The starting design is a nanobody that sits against a mostly helical surface of a bAvd-like domain-containing protein from Bacteroidota, touching it with all three CDR loops. All structures and binding outcomes here are computed rather than measured.

Target: MAIYDNLPVFKETYDLLLQFIRLSNGLQRDFRYTIGERLRSVMMDLCIDIYRANADREKLTFIATAREKVVAIKIQIRVLHDTRQISTKQYAQLIDHIESISKQLASWNKYVKKQRTENELK

Starting nanobody: QVQLVESGGGMVQPGGSLRLSCAASGFTFKYYAMAWVRRAPGKGPEWVSTILTLFGSTYYADSVKGRFTISRDNAKNTLYLQMNSLKPEDTALYYCARNSGYGNIESLEGLDYWGQGTQVTVSS

Predicted complex (target, then binder):
Amino acid sequence: MAIYDNLPVFKETYDLLLQFIRLSNGLQRDFRYTIGERLRSVMMDLCIDIYRANADREKLTFIATAREKVVAIKIQIRVLHDTRQISTKQYAQLIDHIESISKQLASWNKYVKKQRTENELK
Amino acid sequence: QVQLVESGGGMVQPGGSLRLSCAASGFTFKYYAMAWVRRAPGKGPEWVSTILTLFGSTYYADSVKGRFTISRDNAKNTLYLQMNSLKPEDTALYYCARNSGYGNIESLEGLDYWGQGTQVTVSS
């Protein structure tokens, strides 16, 4: 029994957050307390958006907000790589993870739109 | 276009084993959680098992725990179900399905694409 959401995209987002928290111990101090802190915060907020999208009737708003945060996360991971704060291997692992989340959010958005249209036509 | 094609079904005696396969195409397989669902004669669909993408976490219906093993090969875009110690009540049409990412891991909700199924018959 899941305490929060028993959804693949939520569990994967939560795992991304944990992966980044562990990785962030290796960032230079200035990066850790600026972009590292921002990135952890955005990943936590992404978890919250996914939780809200699952719990709320008006899911599309929270899915849209989540998808915007995916973009923000990709940019900030790229900055960490371009400033040599994370290795190419670490970068690839994080990007693969966030791309999986991105695809699932897009699929979720499409599904919700389809269900709304079908319900309105009932 | 998303396609899921199951294979490996057949007839087997109680206590026997079968391995089901599902060939996936038309999407980035490694990015999606995948599920097995079965439909027994005269009954509705029943969730059997789910495997996540990251870390490969696996989940099973109580009726199959310890007997069935879900796995995936992301390089071959293939989902598997190893079924051991088969019982007559495992007789069903087995479907491979993709979880959109929002569907409850242990239910049918949010399974957005389904294969046509492969028949498993367990009889003495």

Residues are numbered sequentially along each chain, not by an antibody scheme. In the binder's CDR1, Lys30 forms a salt bridge with target Asp96, and Tyr31 lies along the same helix. CDR2 reaches target Lys11, Glu12 and Asp15. CDR3 makes backbone hydrogen bonds to target Asn6 and Val9 and sets its Tyr102 against target Trp108 and Tyr111. Each variant is compared with the reference, the best design so far.

## Variant 1: S100A

Problem: Is S100A, in CDR3, likely to strengthen binding?

Solution: Yes, the predicted gain is large, and this variant becomes the reference. Serine and alanine both only graze target Gln104 and Ser107, so the contacts don't explain it. Possibly alanine avoids partly burying a hydroxyl that has no good partner.

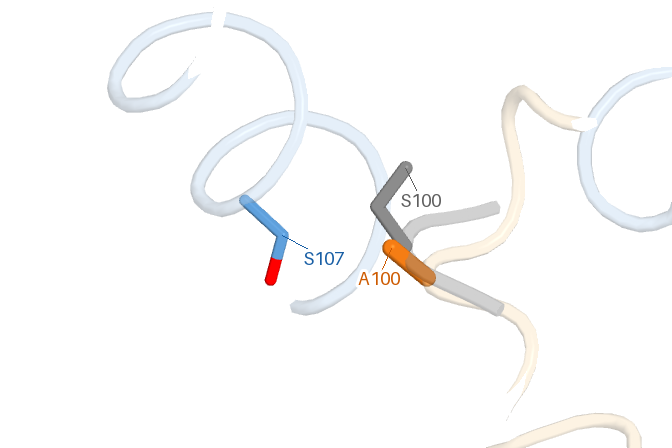
S100A beside target Ser107, with the old side chain gray, the new one orange and the target blue. Only one of the repeated predictions is pictured each time, with dashes for its possible hydrogen bonds; the text goes by what most predictions agree on, which may be fewer bonds.

## Variant 2: F55S

Problem: Which way, if at all, does F55S in CDR2 move binding?

Solution: Upward: predicted binding improves, and F55S joins S100A in the reference. Phenylalanine rests against target Asp15, whereas serine hardly reaches it. A charged carboxylate prefers water or polar partners, so removing a greasy ring beside it may be what helps.

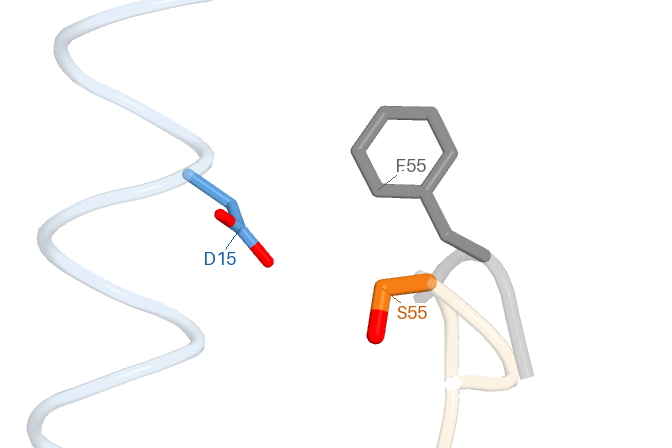
F55S beside target Asp15.

## Variant 3: Y102K

Problem: Would Y102K, in CDR3, be a gain or a loss for binding?

Solution: A large predicted loss. Tyrosine lies against target Ser107, Trp108 and Tyr111, and lysine keeps only the aromatic partners. A flexible, charged chain is probably a poor replacement for a flat ring on that surface.

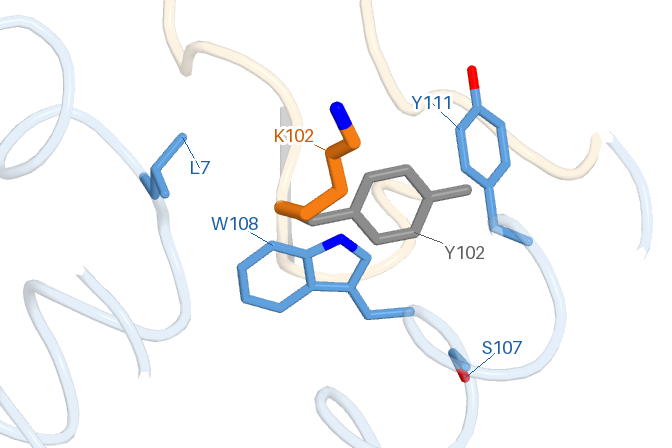
Y102K with target Leu7, Ser107, Trp108 and Tyr111.

## Variant 4: Y102I

Problem: Does Y102I strengthen the binder's hold on the target?

Solution: No, modelled binding gets weaker. Isoleucine still meets target Trp108 and Tyr111 but gives up Ser107. Hydrophobicity alone does not seem to replace what tyrosine offers.

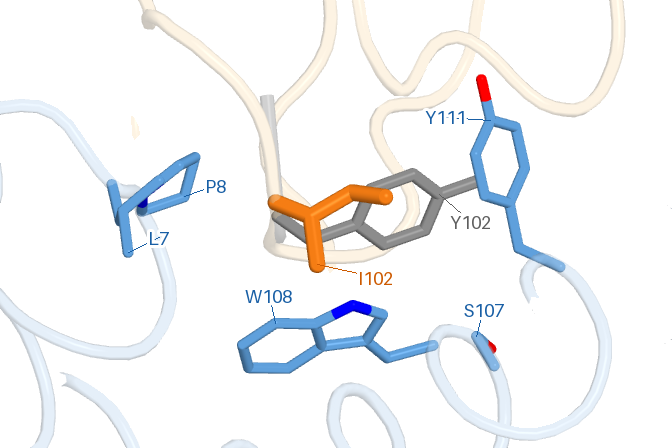
Y102I with target Leu7, Pro8, Ser107, Trp108 and Tyr111.

## Variant 5: N99W

Problem: Is N99W, in CDR3, likely to strengthen binding?

Solution: No, it is predicted to weaken it greatly. Both side chains touch target Pro8, but binder Gly101 loses its backbone hydrogen bond to target Val9, and binder Tyr31 and Tyr32 lose their hold on target Gln104. A backbone hydrogen bond gained between binder Thr53 and target Glu12 does not compensate. The bulky indole probably pushes neighbouring loops out of place.

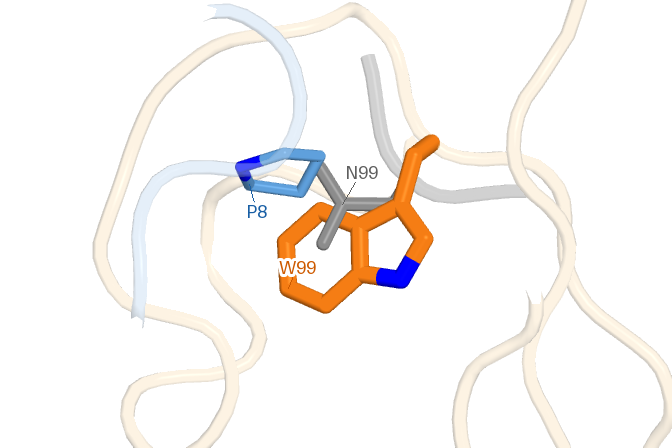
N99W beside target Pro8.

## Variant 6: Y102V

Problem: In which direction, if any, does Y102V shift binding?

Solution: Downward: computed binding deteriorates. Valine keeps contact with target Trp108 and Tyr111 but not Ser107. Its short, branched side chain presumably covers the aromatic patch less well than a ring.

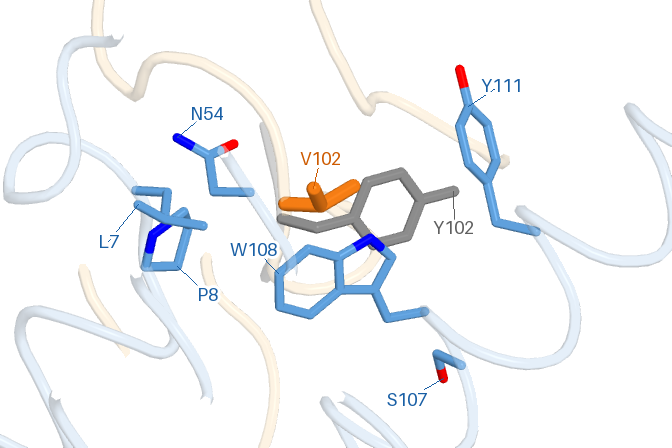
Y102V among target residues including Ser107, Trp108 and Tyr111.

## Variant 7: Y102F

Problem: Would Y102F be a gain or a loss?

Solution: Neither, by prediction, so the reference keeps tyrosine. Phenylalanine stays against target Trp108 and Tyr111 and drops Ser107, just as the weaker replacements do. This suggests that the aromatic ring is what matters, while the hydroxyl and the Ser107 contact are dispensable.

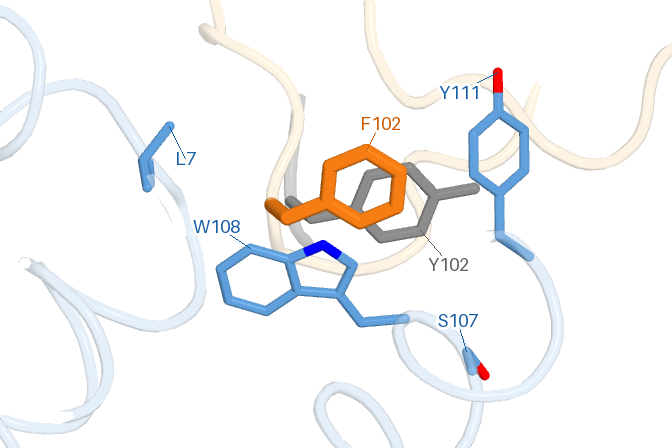
Y102F with target Leu7, Ser107, Trp108 and Tyr111.

## Variant 8: N99I

Problem: Does N99I tighten the binder's grip?

Solution: No, predicted binding gets much weaker. Isoleucine only brushes target Pro8, where asparagine sits against it. Binder Asn104 also loses its hydrogen bond to target Asn6, and binder Ile105 leaves target Leu7. As with tryptophan, the effects spread, hinting that Asn99 supports the shape of CDR3.

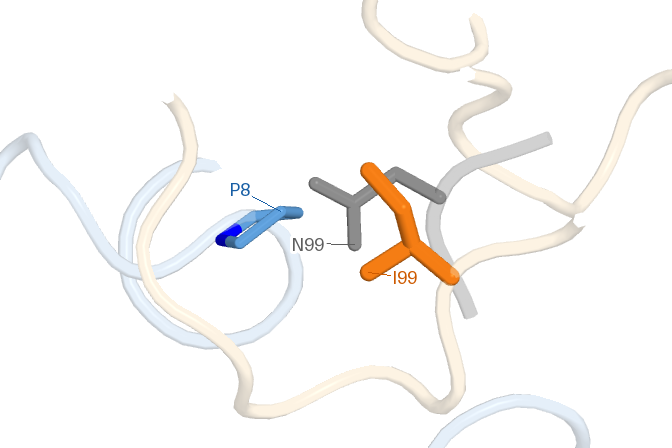
N99I beside target Pro8.

## Variant 9: S55G

Problem: Is S55G likely to improve binding?

Solution: No, it is predicted to be neutral, and serine stays. Glycine gives up serine's faint contact with target Asp15 and makes no lasting one of its own. The earlier gain here therefore probably comes from removing phenylalanine.

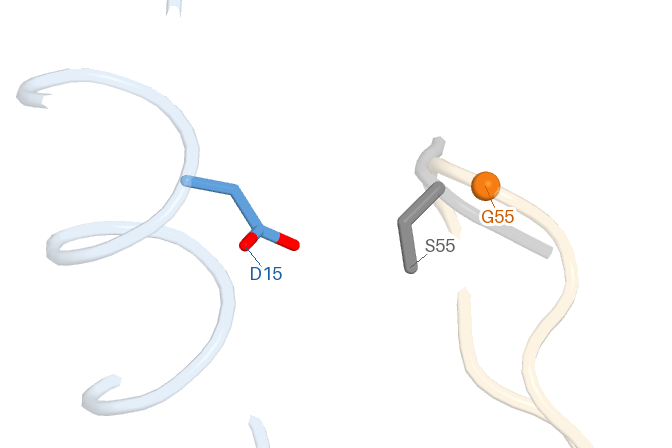
S55G beside target Asp15.

## Variant 10: I105V

Problem: Which way, if at all, does binding move with I105V in CDR3?

Solution: No clear change is predicted, and isoleucine stays. Valine keeps the backbone hydrogen bond to target Asn6 and still nestles against Asn6, Pro8 and Lys11. It loses target Leu7, while binder Tyr59 gains a hydrogen bond to target Lys11. The preserved contacts may be enough to anchor the loop.

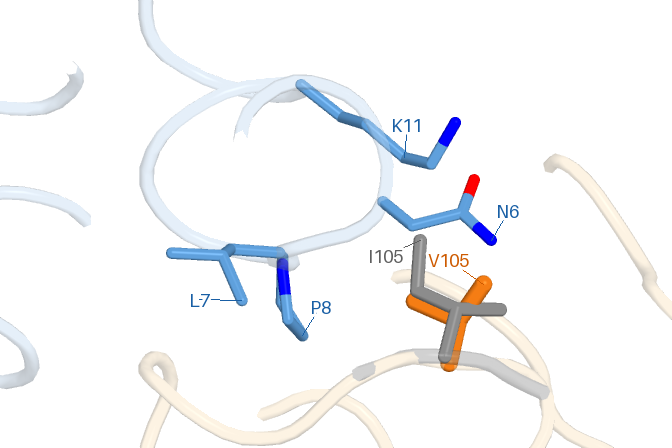
I105V with target Asn6, Leu7, Pro8 and Lys11.

## Variant 11: Y102L

Problem: Would Y102L count as a gain or a loss?

Solution: A large loss in modelled binding. Leucine touches target Trp108 and Tyr111 but not Ser107, and binder Thr53 slips off target Glu12. New contacts, from binder Tyr32 to the backbone of target Lys103 and from binder Arg98 and Ala100 to target Ser107, do not rescue it. The missing ring is again the likely cause, though the contacts don't clearly explain why leucine costs more than isoleucine.

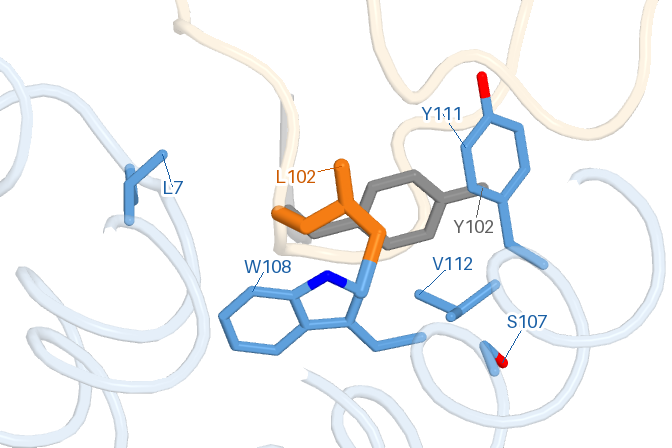
Y102L with target Leu7, Ser107, Trp108, Tyr111 and Val112.

## Variant 12: L52R

Problem: Does L52R, in CDR2, strengthen the binder's hold?

Solution: No, predicted binding stays roughly level, and the reference is unchanged. Leucine rests on target Pro8 and Lys11, while arginine keeps Lys11 and forms salt bridges with target Glu12 and Asp15. However, target Pro8 loses contact with this position and with binder Ala33 and Asn99, and the hydrogen bond from binder Asn104 to target Asn6 disappears. The gains and losses plausibly cancel.

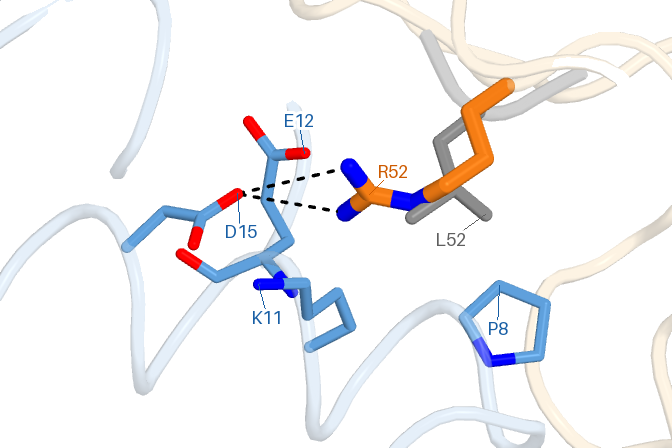
L52R with target Pro8, Lys11, Glu12 and Asp15.

## Variant 13: Y31I

Problem: Is Y31I, in CDR1, likely to strengthen binding?

Solution: No, much weaker binding is expected. Tyrosine hydrogen-bonds to target Asp96 and stretches along Glu99, Ser100 and Lys103, with backbone hydrogen bonds to target Ser100 and Gln104. Isoleucine retains only target Ser100 and Lys103, and binder Tyr32 also loses Gln104. It appears too short to span this stretch of helix, and it has no hydroxyl to offer.

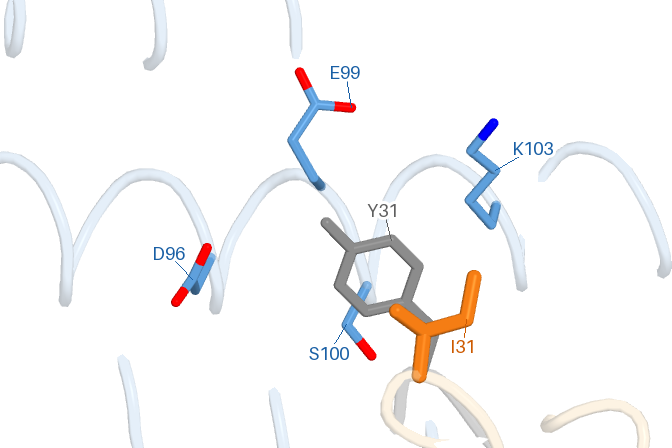
Y31I with target Asp96, Glu99, Ser100 and Lys103.

## Variant 14: G103Y

Problem: In which direction, if any, does G103Y in CDR3 shift binding?

Solution: Computed binding shows no real shift, so glycine stays. Glycine skims target Asn6, Leu7 and Pro8, whereas tyrosine leans on target Tyr111 and hydrogen-bonds to it. Binder Ser55 also gains a hydrogen bond to target Asp15. Losses elsewhere may offset this: binder Tyr31 and Tyr32 release target Gln104, and binder Asn99 leaves target Pro8.

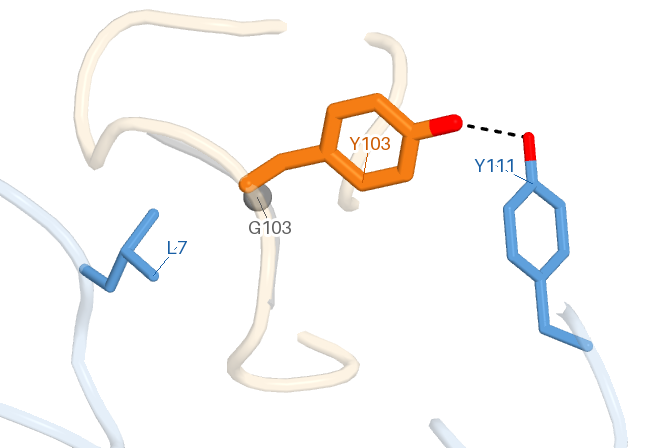
G103Y with target Leu7 and Tyr111.

## Variant 15: N104P

Problem: Would N104P, in CDR3, be a gain or a loss?

Solution: A predicted gain, and it is carried into the reference. Asparagine touches and hydrogen-bonds to target Asn6, while proline settles against target Leu7 instead. Binder Ile105 loses Leu7, and binder Tyr32 loses target Gln104. Proline's nonpolar ring suits a leucine neighbour, and its restricted backbone may also steady the loop.

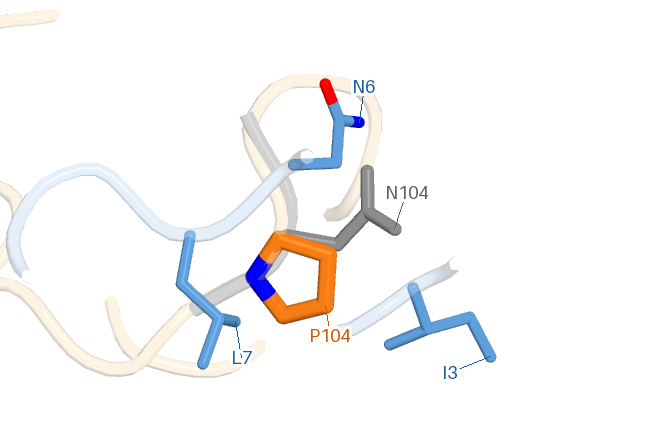
N104P with target Ile3, Asn6 and Leu7.

## Variant 16: L52T

Problem: Does L52T give the binder a firmer hold?

Solution: No, modelled binding stays about where it was, and leucine is kept. Threonine loses target Pro8 and only grazes Lys11, while binder Tyr59 gains a hydrogen bond to that lysine. Together with L52R, this suggests a tolerant position.

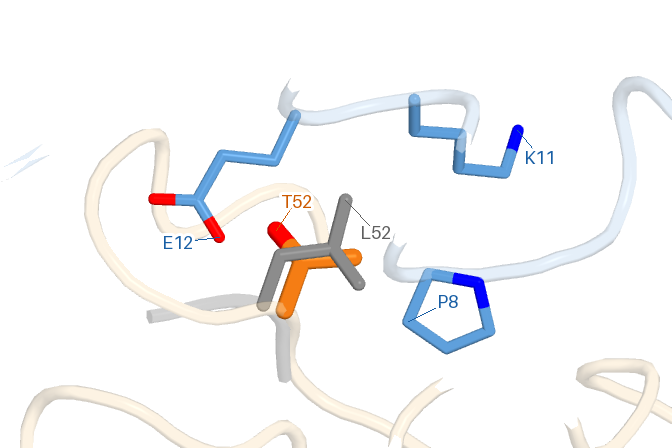
L52T with target Pro8, Lys11 and Glu12.

## The resulting design

The best design carries S100A, F55S and N104P. Its predicted binding is far better than that of the start, with moderate confidence in the modelled interface.

Final nanobody: QVQLVESGGGMVQPGGSLRLSCAASGFTFKYYAMAWVRRAPGKGPEWVSTILTLSGSTYYADSVKGRFTISRDNAKNTLYLQMNSLKPEDTALYYCARNAGYGPIESLEGLDYWGQGTQVTVSS

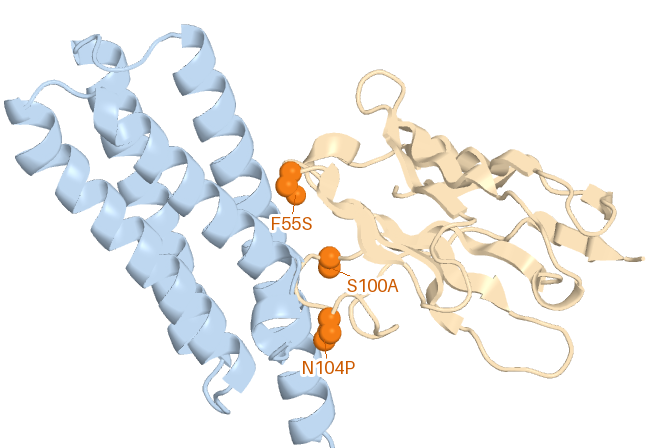
The final complex, with the target pale blue, the binder pale orange and the side chains changed from the start as orange spheres.

## What this target wants

The predictions favor an interface carried by aromatic side chains: binder Tyr31 along the target helix around Ser100 and Lys103, and tyrosine or phenylalanine at binder position 102 against target Trp108 and Tyr111. In CDR3 they favor Asn99, Ala100, Pro104 and either isoleucine or valine at 105, with the loop's backbone hydrogen-bonded to target Asn6 and Val9. Near target Asp15, binder position 55 does better small, as serine or glycine.

The choices predicted to hurt are lysine or aliphatic side chains at binder position 102, isoleucine at 31, tryptophan or isoleucine at 99, serine at 100 and phenylalanine at 55. Extra salt bridges from position 52 or an added ring at 103 bring no predicted benefit, so weigh each new contact against those it displaces.